Editing a nanobody against a CARDB domain-containing protein

The starting design was a 124-residue nanobody, modelled with its CDR2 and CDR3 loops lying against the strands of a CARDB domain-containing protein. The target sequence may represent just one domain of that protein.

Target sequence: MTVTGVQRAQTGGLHAVVVTIVNTGLDTASYAVQVDFTDTSGKAVDSAVVGVEGLPAGDKAQPIAFSRAPADQTLLPVVVKAVRF

Starting nanobody: QVQLVESGGGSVQAGGSLRLSCAASGSTISRYNMAWFRQAPGKGREGVAVIVGFPFYADAVKGRFTISQDNAKNTLYLQMNSLKPEDTAMYYCAARKRGKIYSGALDPEFIDYWGQGTQVTVSS

Folding the sequences together gives this model.
Amino acid sequence: MTVTGVQRAQTGGLHAVVVTIVNTGLDTASYAVQVDFTDTSGKAVDSAVVGVEGLPAGDKAQPIAFSRAPADQTLLPVVVKAVRF
Amino acid sequence: QVQLVESGGGSVQAGGSLRLSCAASGSTISRYNMAWFRQAPGKGREGVAVIVGFPFYADAVKGRFTISQDNAKNTLYLQMNSLKPEDTAMYYCAARKRGKIYSGALDPEFIDYWGQGTQVTVSS
């Protein structure tokens, strides 16, 4: 069972990335994922936590992580922690 | 359904410590994602810490505050160390129902239940 996938989407005022969570296990489970938005030096400028509660076996969810940092700032999203519980 | 009552607030000098408690009744806290929020005068409520499978903290408190819960006592805690005047605020216990997709664990719009708050004042 794994948590996979981060896609970046940029809106006029917000950084946004899609986090794809797939329950590859046999039981219903919950997931939480921390995404850091990092600048070009590798420093985390902002962070968000997204997730899904009670995801059935075999299902997926695609929560969106947002950053309020200025949209014209270049930020690279990094998944820094993912927990199944 | 769940009722939340905070305690442990008070006045302390900068550099001091406080431990906040949130007693829950009407439901077990294990059914929720439990969090602490705070509101300084003239500002909106901001997230401080949440437990969503792991503890997650706002940058301003990381390394100084520790969120924990004791399911047997149905109680949520916030240990606040190295307090600064900027930590002065009304602190709220918060609960979000499990079983939701969420996109901001520290966003107040996703909170289902709030306590009444306990005041923390940090003097210089």

Residues are numbered sequentially along each chain, without an antibody numbering scheme. All structures and changes in binding described here were computed, and none was measured.

In the binder's CDR2, Val52, Phe54 and Phe56 covered a patch that included target Ala32, Gln34, Val49 and Val83. CDR3 ran alongside a target strand, pairing backbones with Val49, Gly51 and the loop residue Glu53. That glutamate also met the binder's Asn33, from CDR1, and Arg98. A script chose the edits, all in the binder, and each trial was built on and compared with the running best.

Trial 1, Asn33Lys + Phe56Asn, ranked lower. Asn33 had hydrogen-bonded to target Glu53, and Phe56 had rested on target Gln34, Ser47 and Val49. The variant could not be placed reliably. Lysine could in principle pair with the glutamate, but a small polar asparagine would cover much less surface than the ring.

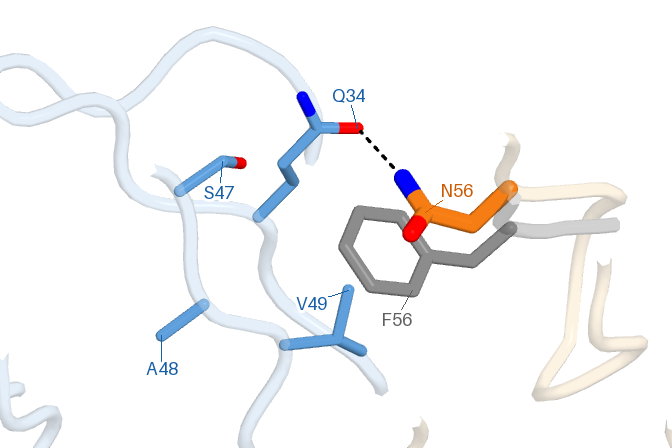
Phe56Asn is shown near target Gln34, Ser47 and Val49, with the old side chain gray, the new one orange and target residues blue. These views use one predicted model apiece and draw its polar contacts as dashes; the text goes by what most predictions agree on, which may be fewer bonds.

Trial 2, Gly53Ala + Ile101Arg + Ser103Asn, left predicted affinity about the same, and the starting design was kept. Gly53 had only grazed target Val83 and Phe85, Ile101 had lain against target Val52, Ala61 and Pro63, and Ser103 had hydrogen-bonded to the backbone of target Ile64. The new pose was uncertain, so neutral edits could not be told from opposing ones.

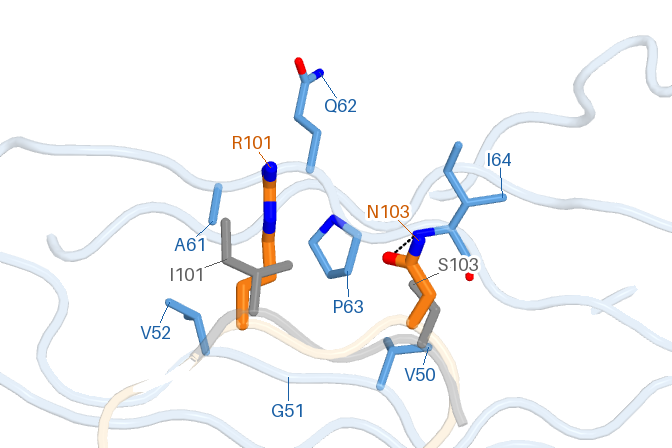
Ile101Arg and Ser103Asn are shown with target Val52, Ala61, Pro63 and Ile64.

In trial 3, Phe56Ile + Arg98Asn, the modelled interaction got weaker. No dependable pose emerged, but the edits removed both the ring over target Val49 and the charge behind Arg98's salt bridge to target Glu53. Either loss could have mattered.

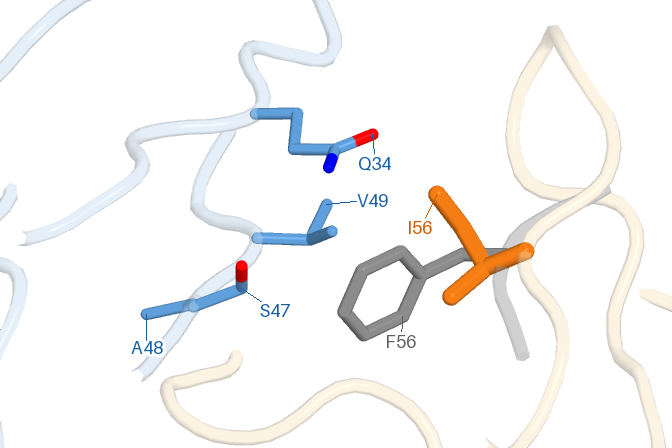
Phe56Ile is shown beside target Gln34, Ser47, Ala48 and Val49.

Trial 4, Arg98Ser + Tyr102Leu, was expected to reduce affinity. Tyr102 had lain along target Val49, Val50 and Gly51, sharing a backbone hydrogen bond with the glycine. The variant's placement was unresolved. Serine could not replace the salt bridge, and leucine may have fitted the strand less well than a flat ring.

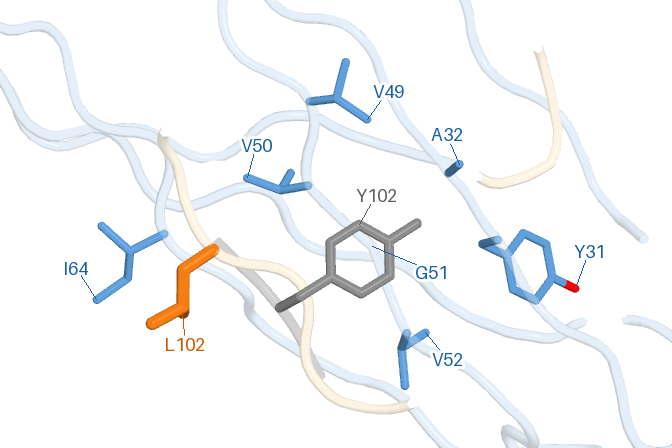
Tyr102Leu is shown with target Val49, Val50 and Gly51.

Trial 5, Gly53Leu + Phe56Tyr + Gly99Phe, gave a lower predicted affinity. Both glycines had been at the edge of contact, Gly53 by target Val83 and Phe85, and Gly99 by target Glu53. Bulky replacements may have crowded these spots, while tyrosine added a hydroxyl to a packing ring. Without a trustworthy pose, the cause stayed open.

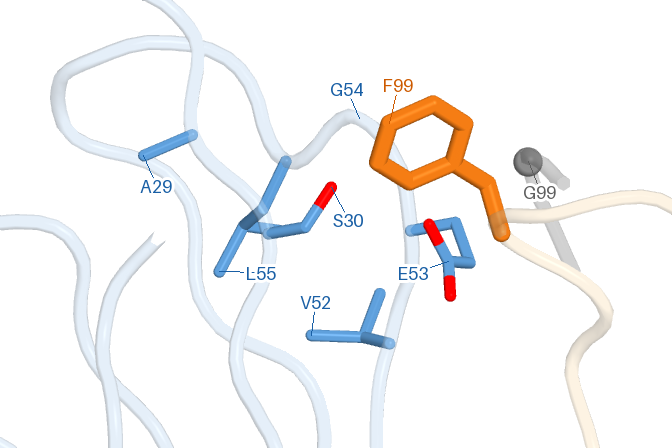
Gly99Phe is shown near target Val52, Glu53 and Gly54, with the variant laid onto the earlier design's pose.

Trial 6, Asn33Arg + Gly53Ala, was expected to be a stronger binder and became the running best. Arg33 turned the hydrogen bond with target Glu53 into a salt bridge and also reached target Phe85. Ala53 now packed against target Val83 and Phe85, suggesting that a methyl group filled a small hydrophobic gap. Both edits were carried forward, though their separate shares were unknown.

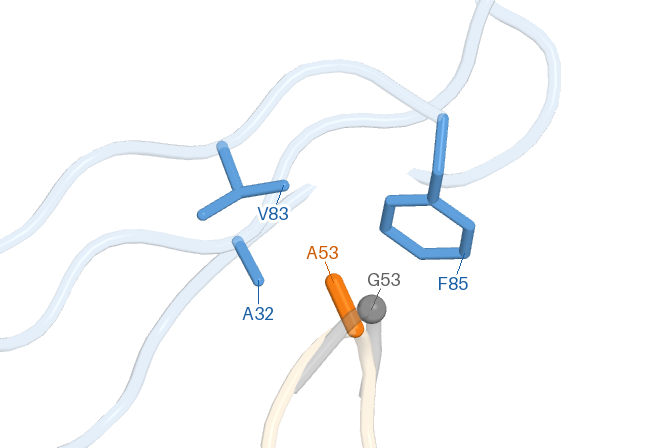
Gly53Ala is shown with target Ala32, Val83 and Phe85.

Trial 7, Phe56Leu + Gly99Tyr + Tyr102Val, ranked far lower. In the running best, Gly99's backbone hydrogen-bonded to target Glu53, while Tyr102 covered target Val50, Gly51 and Glu53 and hydrogen-bonded to the backbone of target Tyr31. The variant had no clear binding position. Losing the rings at 56 and 102 while enlarging a glycine plausibly spoiled the fit.

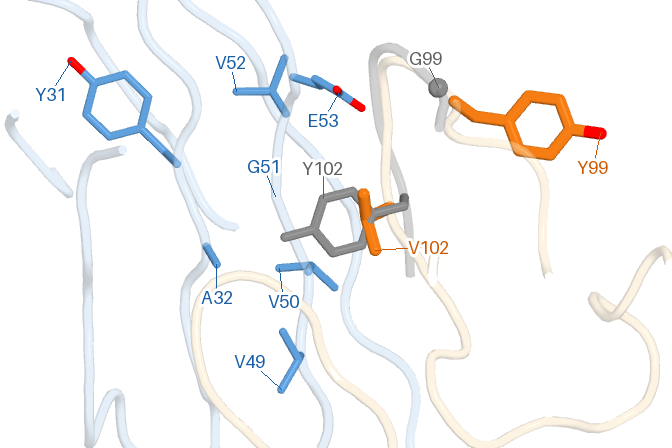
Tyr102Val and Gly99Tyr are shown near target Tyr31, Val50, Gly51 and Glu53.

With Arg98Lys + Ser103Tyr in trial 8, predicted affinity was lower. Arg98 had leaned on target Glu53, and Ser103 had bonded to the backbone of target Ile64. The new contacts could not be established. Lysine kept the charge but lacked arginine's broad, flat tip, and tyrosine may have been too large for the serine's place.

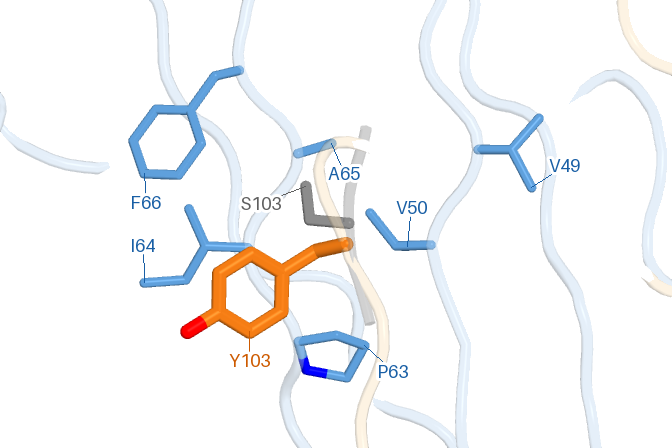
Ser103Tyr is shown beside target Pro63, Ile64, Ala65 and Phe66.

Trial 9, Lys100Arg + Ile101Arg + Gly104Asn, made the modelled interaction much stronger, and all three edits entered the running best. Lys100's backbone bond to target Glu53 disappeared, leaving Arg100 only brushing the target. Arg101 kept the isoleucine's contact with target Pro63, gave up those with Val52 and Ala61, and hydrogen-bonded to the backbone of target Gln62. Gly104 had hardly touched target Val49, whereas Asn104 packed on target Phe66 and hydrogen-bonded to its backbone. The binder's Asp107 and Phe110 also settled against Phe66, although Ala105 stopped packing on Val49. This new grip around Phe66 was a likely source of the gain, but no edit was tested alone.

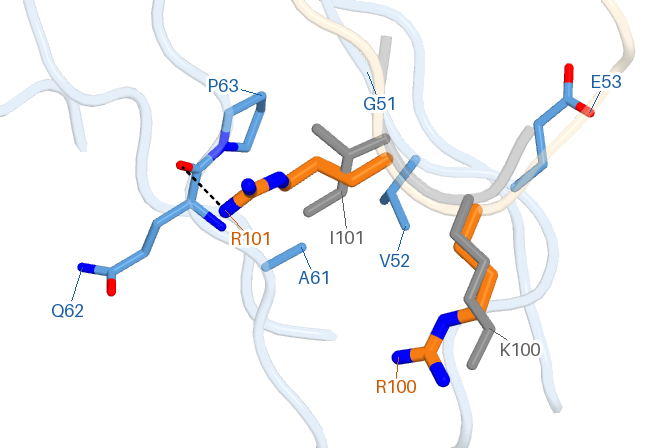
Ile101Arg and Lys100Arg are shown with target Val52, Glu53, Gln62 and Pro63.

Trial 10, Asp59Arg + Asp107Lys, was expected to be a much weaker binder. Asp107 had touched target Phe66 and formed a salt bridge with target Arg68. Lys107 instead paired with target Asp46 and bonded to the backbone of target Ser47, while Arg59 pressed on target Ala44, which the aspartate had merely skimmed. CDR2 also shifted, gaining contacts with target Lys81 but losing packing by the binder's Val52, Ala53 and Phe54. The new salt bridge apparently could not repay these losses.

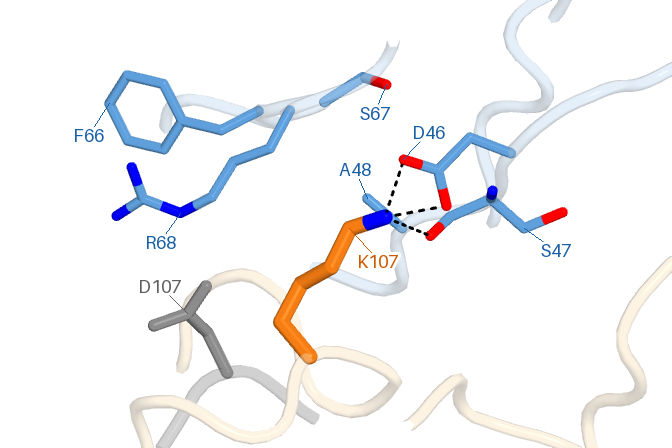
Asp107Lys is shown among target Asp46, Ser47, Phe66 and Arg68.

Predicted affinity was far lower in trial 11, Asp59Leu + Asn104Ser. Leu59 turned a marginal contact into packing along target Ala44 to Ser47. Ser104, however, lost asparagine's hydrogen bond and packing at target Phe66, and the binder's Arg101 came off target Pro63. Serine was probably too short to hold this part of CDR3 in place.

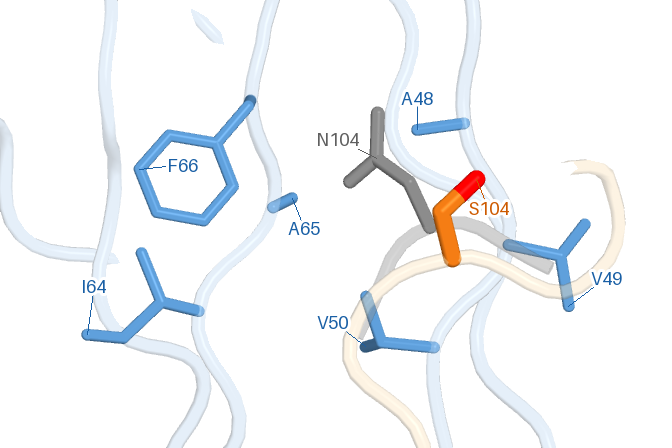
Asn104Ser is shown with target Val49, Val50 and Phe66.

Trial 12, Tyr102Val + Asn104Leu + Ala105Asp, ranked much lower. Val102 kept the backbone bond to target Gly51, but its packing slid from target Val49 toward target Val52. Leu104 and Asp105 made no lasting contact, forfeiting the bonds to target Phe66 and Val49, and the binder's Ser103 let go of target Ile64. Leucine is about the size of asparagine but its side chain cannot hydrogen-bond, which may have helped loosen the loop. The binder's Asp59 also ended up near the like-charged target Asp46.

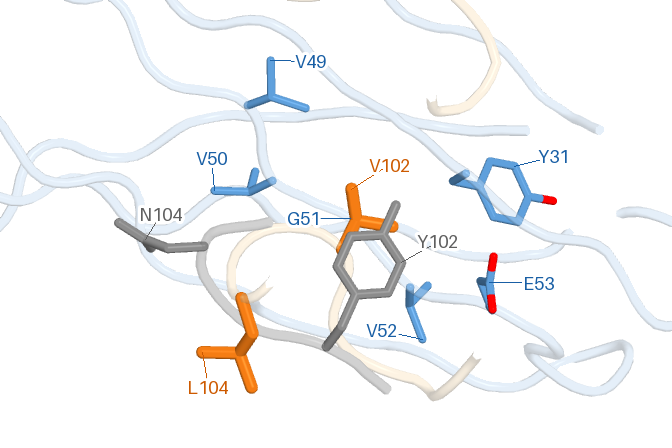
Tyr102Val and Asn104Leu are shown with target Val49 to Glu53, with the old binder laid onto the new pose.

Trial 13, Tyr102His + Asn104Val + Glu109Trp, was expected to reduce affinity sharply. Glu109 had been only loosely near target Arg68. The pose was too doubtful to interpret, but histidine offered a smaller, more polar ring to target Val49 and Val50, and valine had no amide for the backbone of target Phe66.

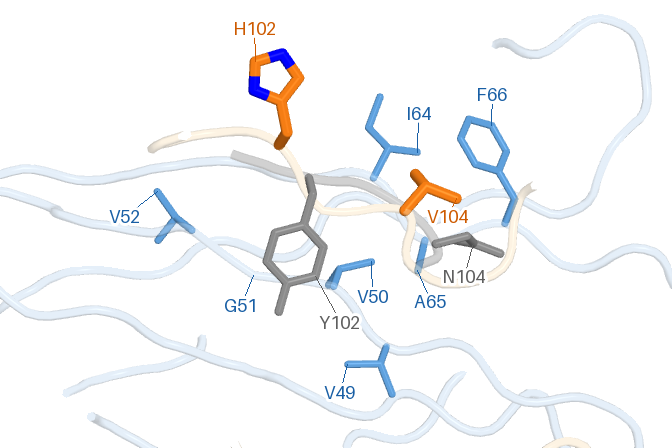
Tyr102His and Asn104Val are shown near target Val49, Val50, Gly51 and Phe66.

In trial 14, Arg33Gln + Phe56Leu + Tyr102Ser, the modelled interaction got far weaker. The edits removed Arg33's charge opposite target Glu53, along with the rings flanking target Val49. No convincing pose was found, and the loss could not be assigned among them.

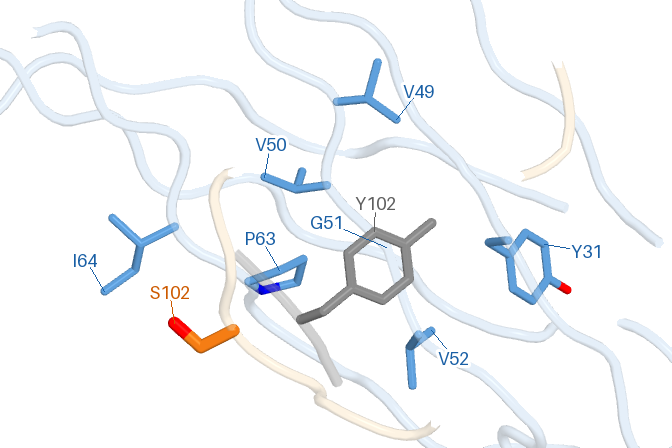
Tyr102Ser is shown with target Tyr31, Val49, Val50 and Gly51.

Trial 15, Arg98Ser + Ser103Thr + Asp107Glu, ranked lower. Thr103 preserved the bond to target Ile64, and Glu107 preserved the contacts with target Phe66 and Arg68. Ser98 scarcely reached target Glu53, making the lost salt bridge the likeliest cause, although the binder's Phe110 also left Phe66 and its Val52 left target Val49.

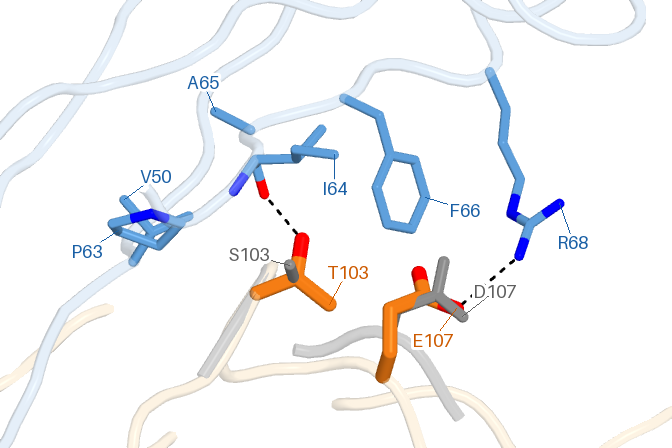
Ser103Thr and Asp107Glu are shown with target Ile64, Phe66 and Arg68.

Trial 16, Phe54Tyr + Arg98Tyr + Gly99Asp, had a much lower predicted affinity. Tyr54 gained a hydrogen bond to target Lys81 but no longer covered target Ala32 and Val49, and the binder's Val52 and Ala53 lost packing too. Tyr98 replaced the salt bridge to target Glu53 with a neutral hydrogen bond. Asp99 made no stable contact and put a negative charge where glycine had skirted that glutamate. The added hydrogen bonds seemed a poor exchange for hydrophobic fit and charge pairing.

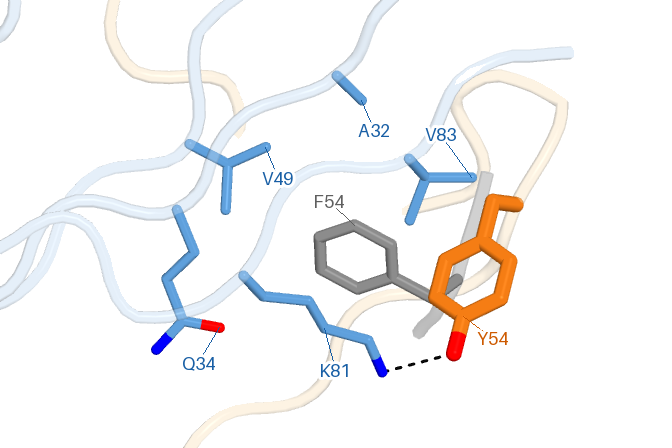
Phe54Tyr is shown with target Ala32, Val49, Lys81 and Val83.

The best design overall came from trial 9 and carried Asn33Arg + Gly53Ala + Lys100Arg + Ile101Arg + Gly104Asn. It was expected to be a much stronger binder than the start, with moderate confidence in its predicted interface.

Final nanobody: QVQLVESGGGSVQAGGSLRLSCAASGSTISRYRMAWFRQAPGKGREGVAVIVAFPFYADAVKGRFTISQDNAKNTLYLQMNSLKPEDTAMYYCAARKRGRRYSNALDPEFIDYWGQGTQVTVSS

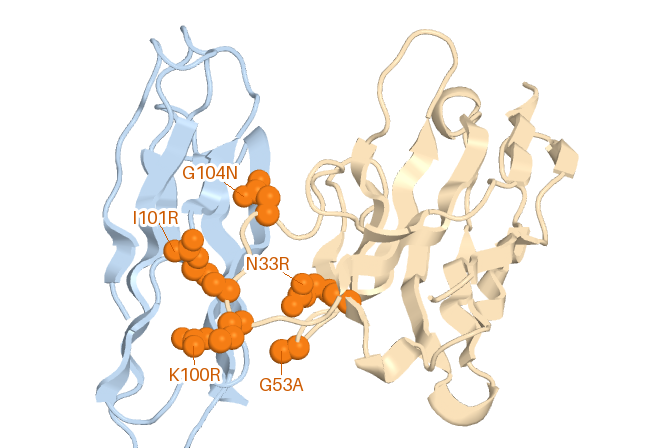
The whole final complex is shown with the target pale blue, the binder pale orange and the side chains that differ from the start as orange spheres.

Because edits always came in groups, the preferences at single positions remained inferences. The predictions favored arginines at binder positions 33 and 98, facing target Glu53. Over target Ala32, Val49, Val83 and Phe85, they favored a hydrophobic CDR2, with Val52, a small Ala53, Phe54 and Phe56. In CDR3 they favored Tyr102 and Ala105 pairing backbones with the target strand, and polar side chains at Arg101, Ser103 and Asn104 reaching the backbone of target Gln62, Ile64 and Phe66. Phe110 against target Phe66 and an acidic residue at 107, opposite target Arg68, completed that side.

The predictions went against variants that replaced Phe56, Tyr102, Arg98 or Asn104, enlarged Gly99, put leucine at 53 or reversed the charge at 107. New contacts from position 59 did not make up for those lost in the same variants.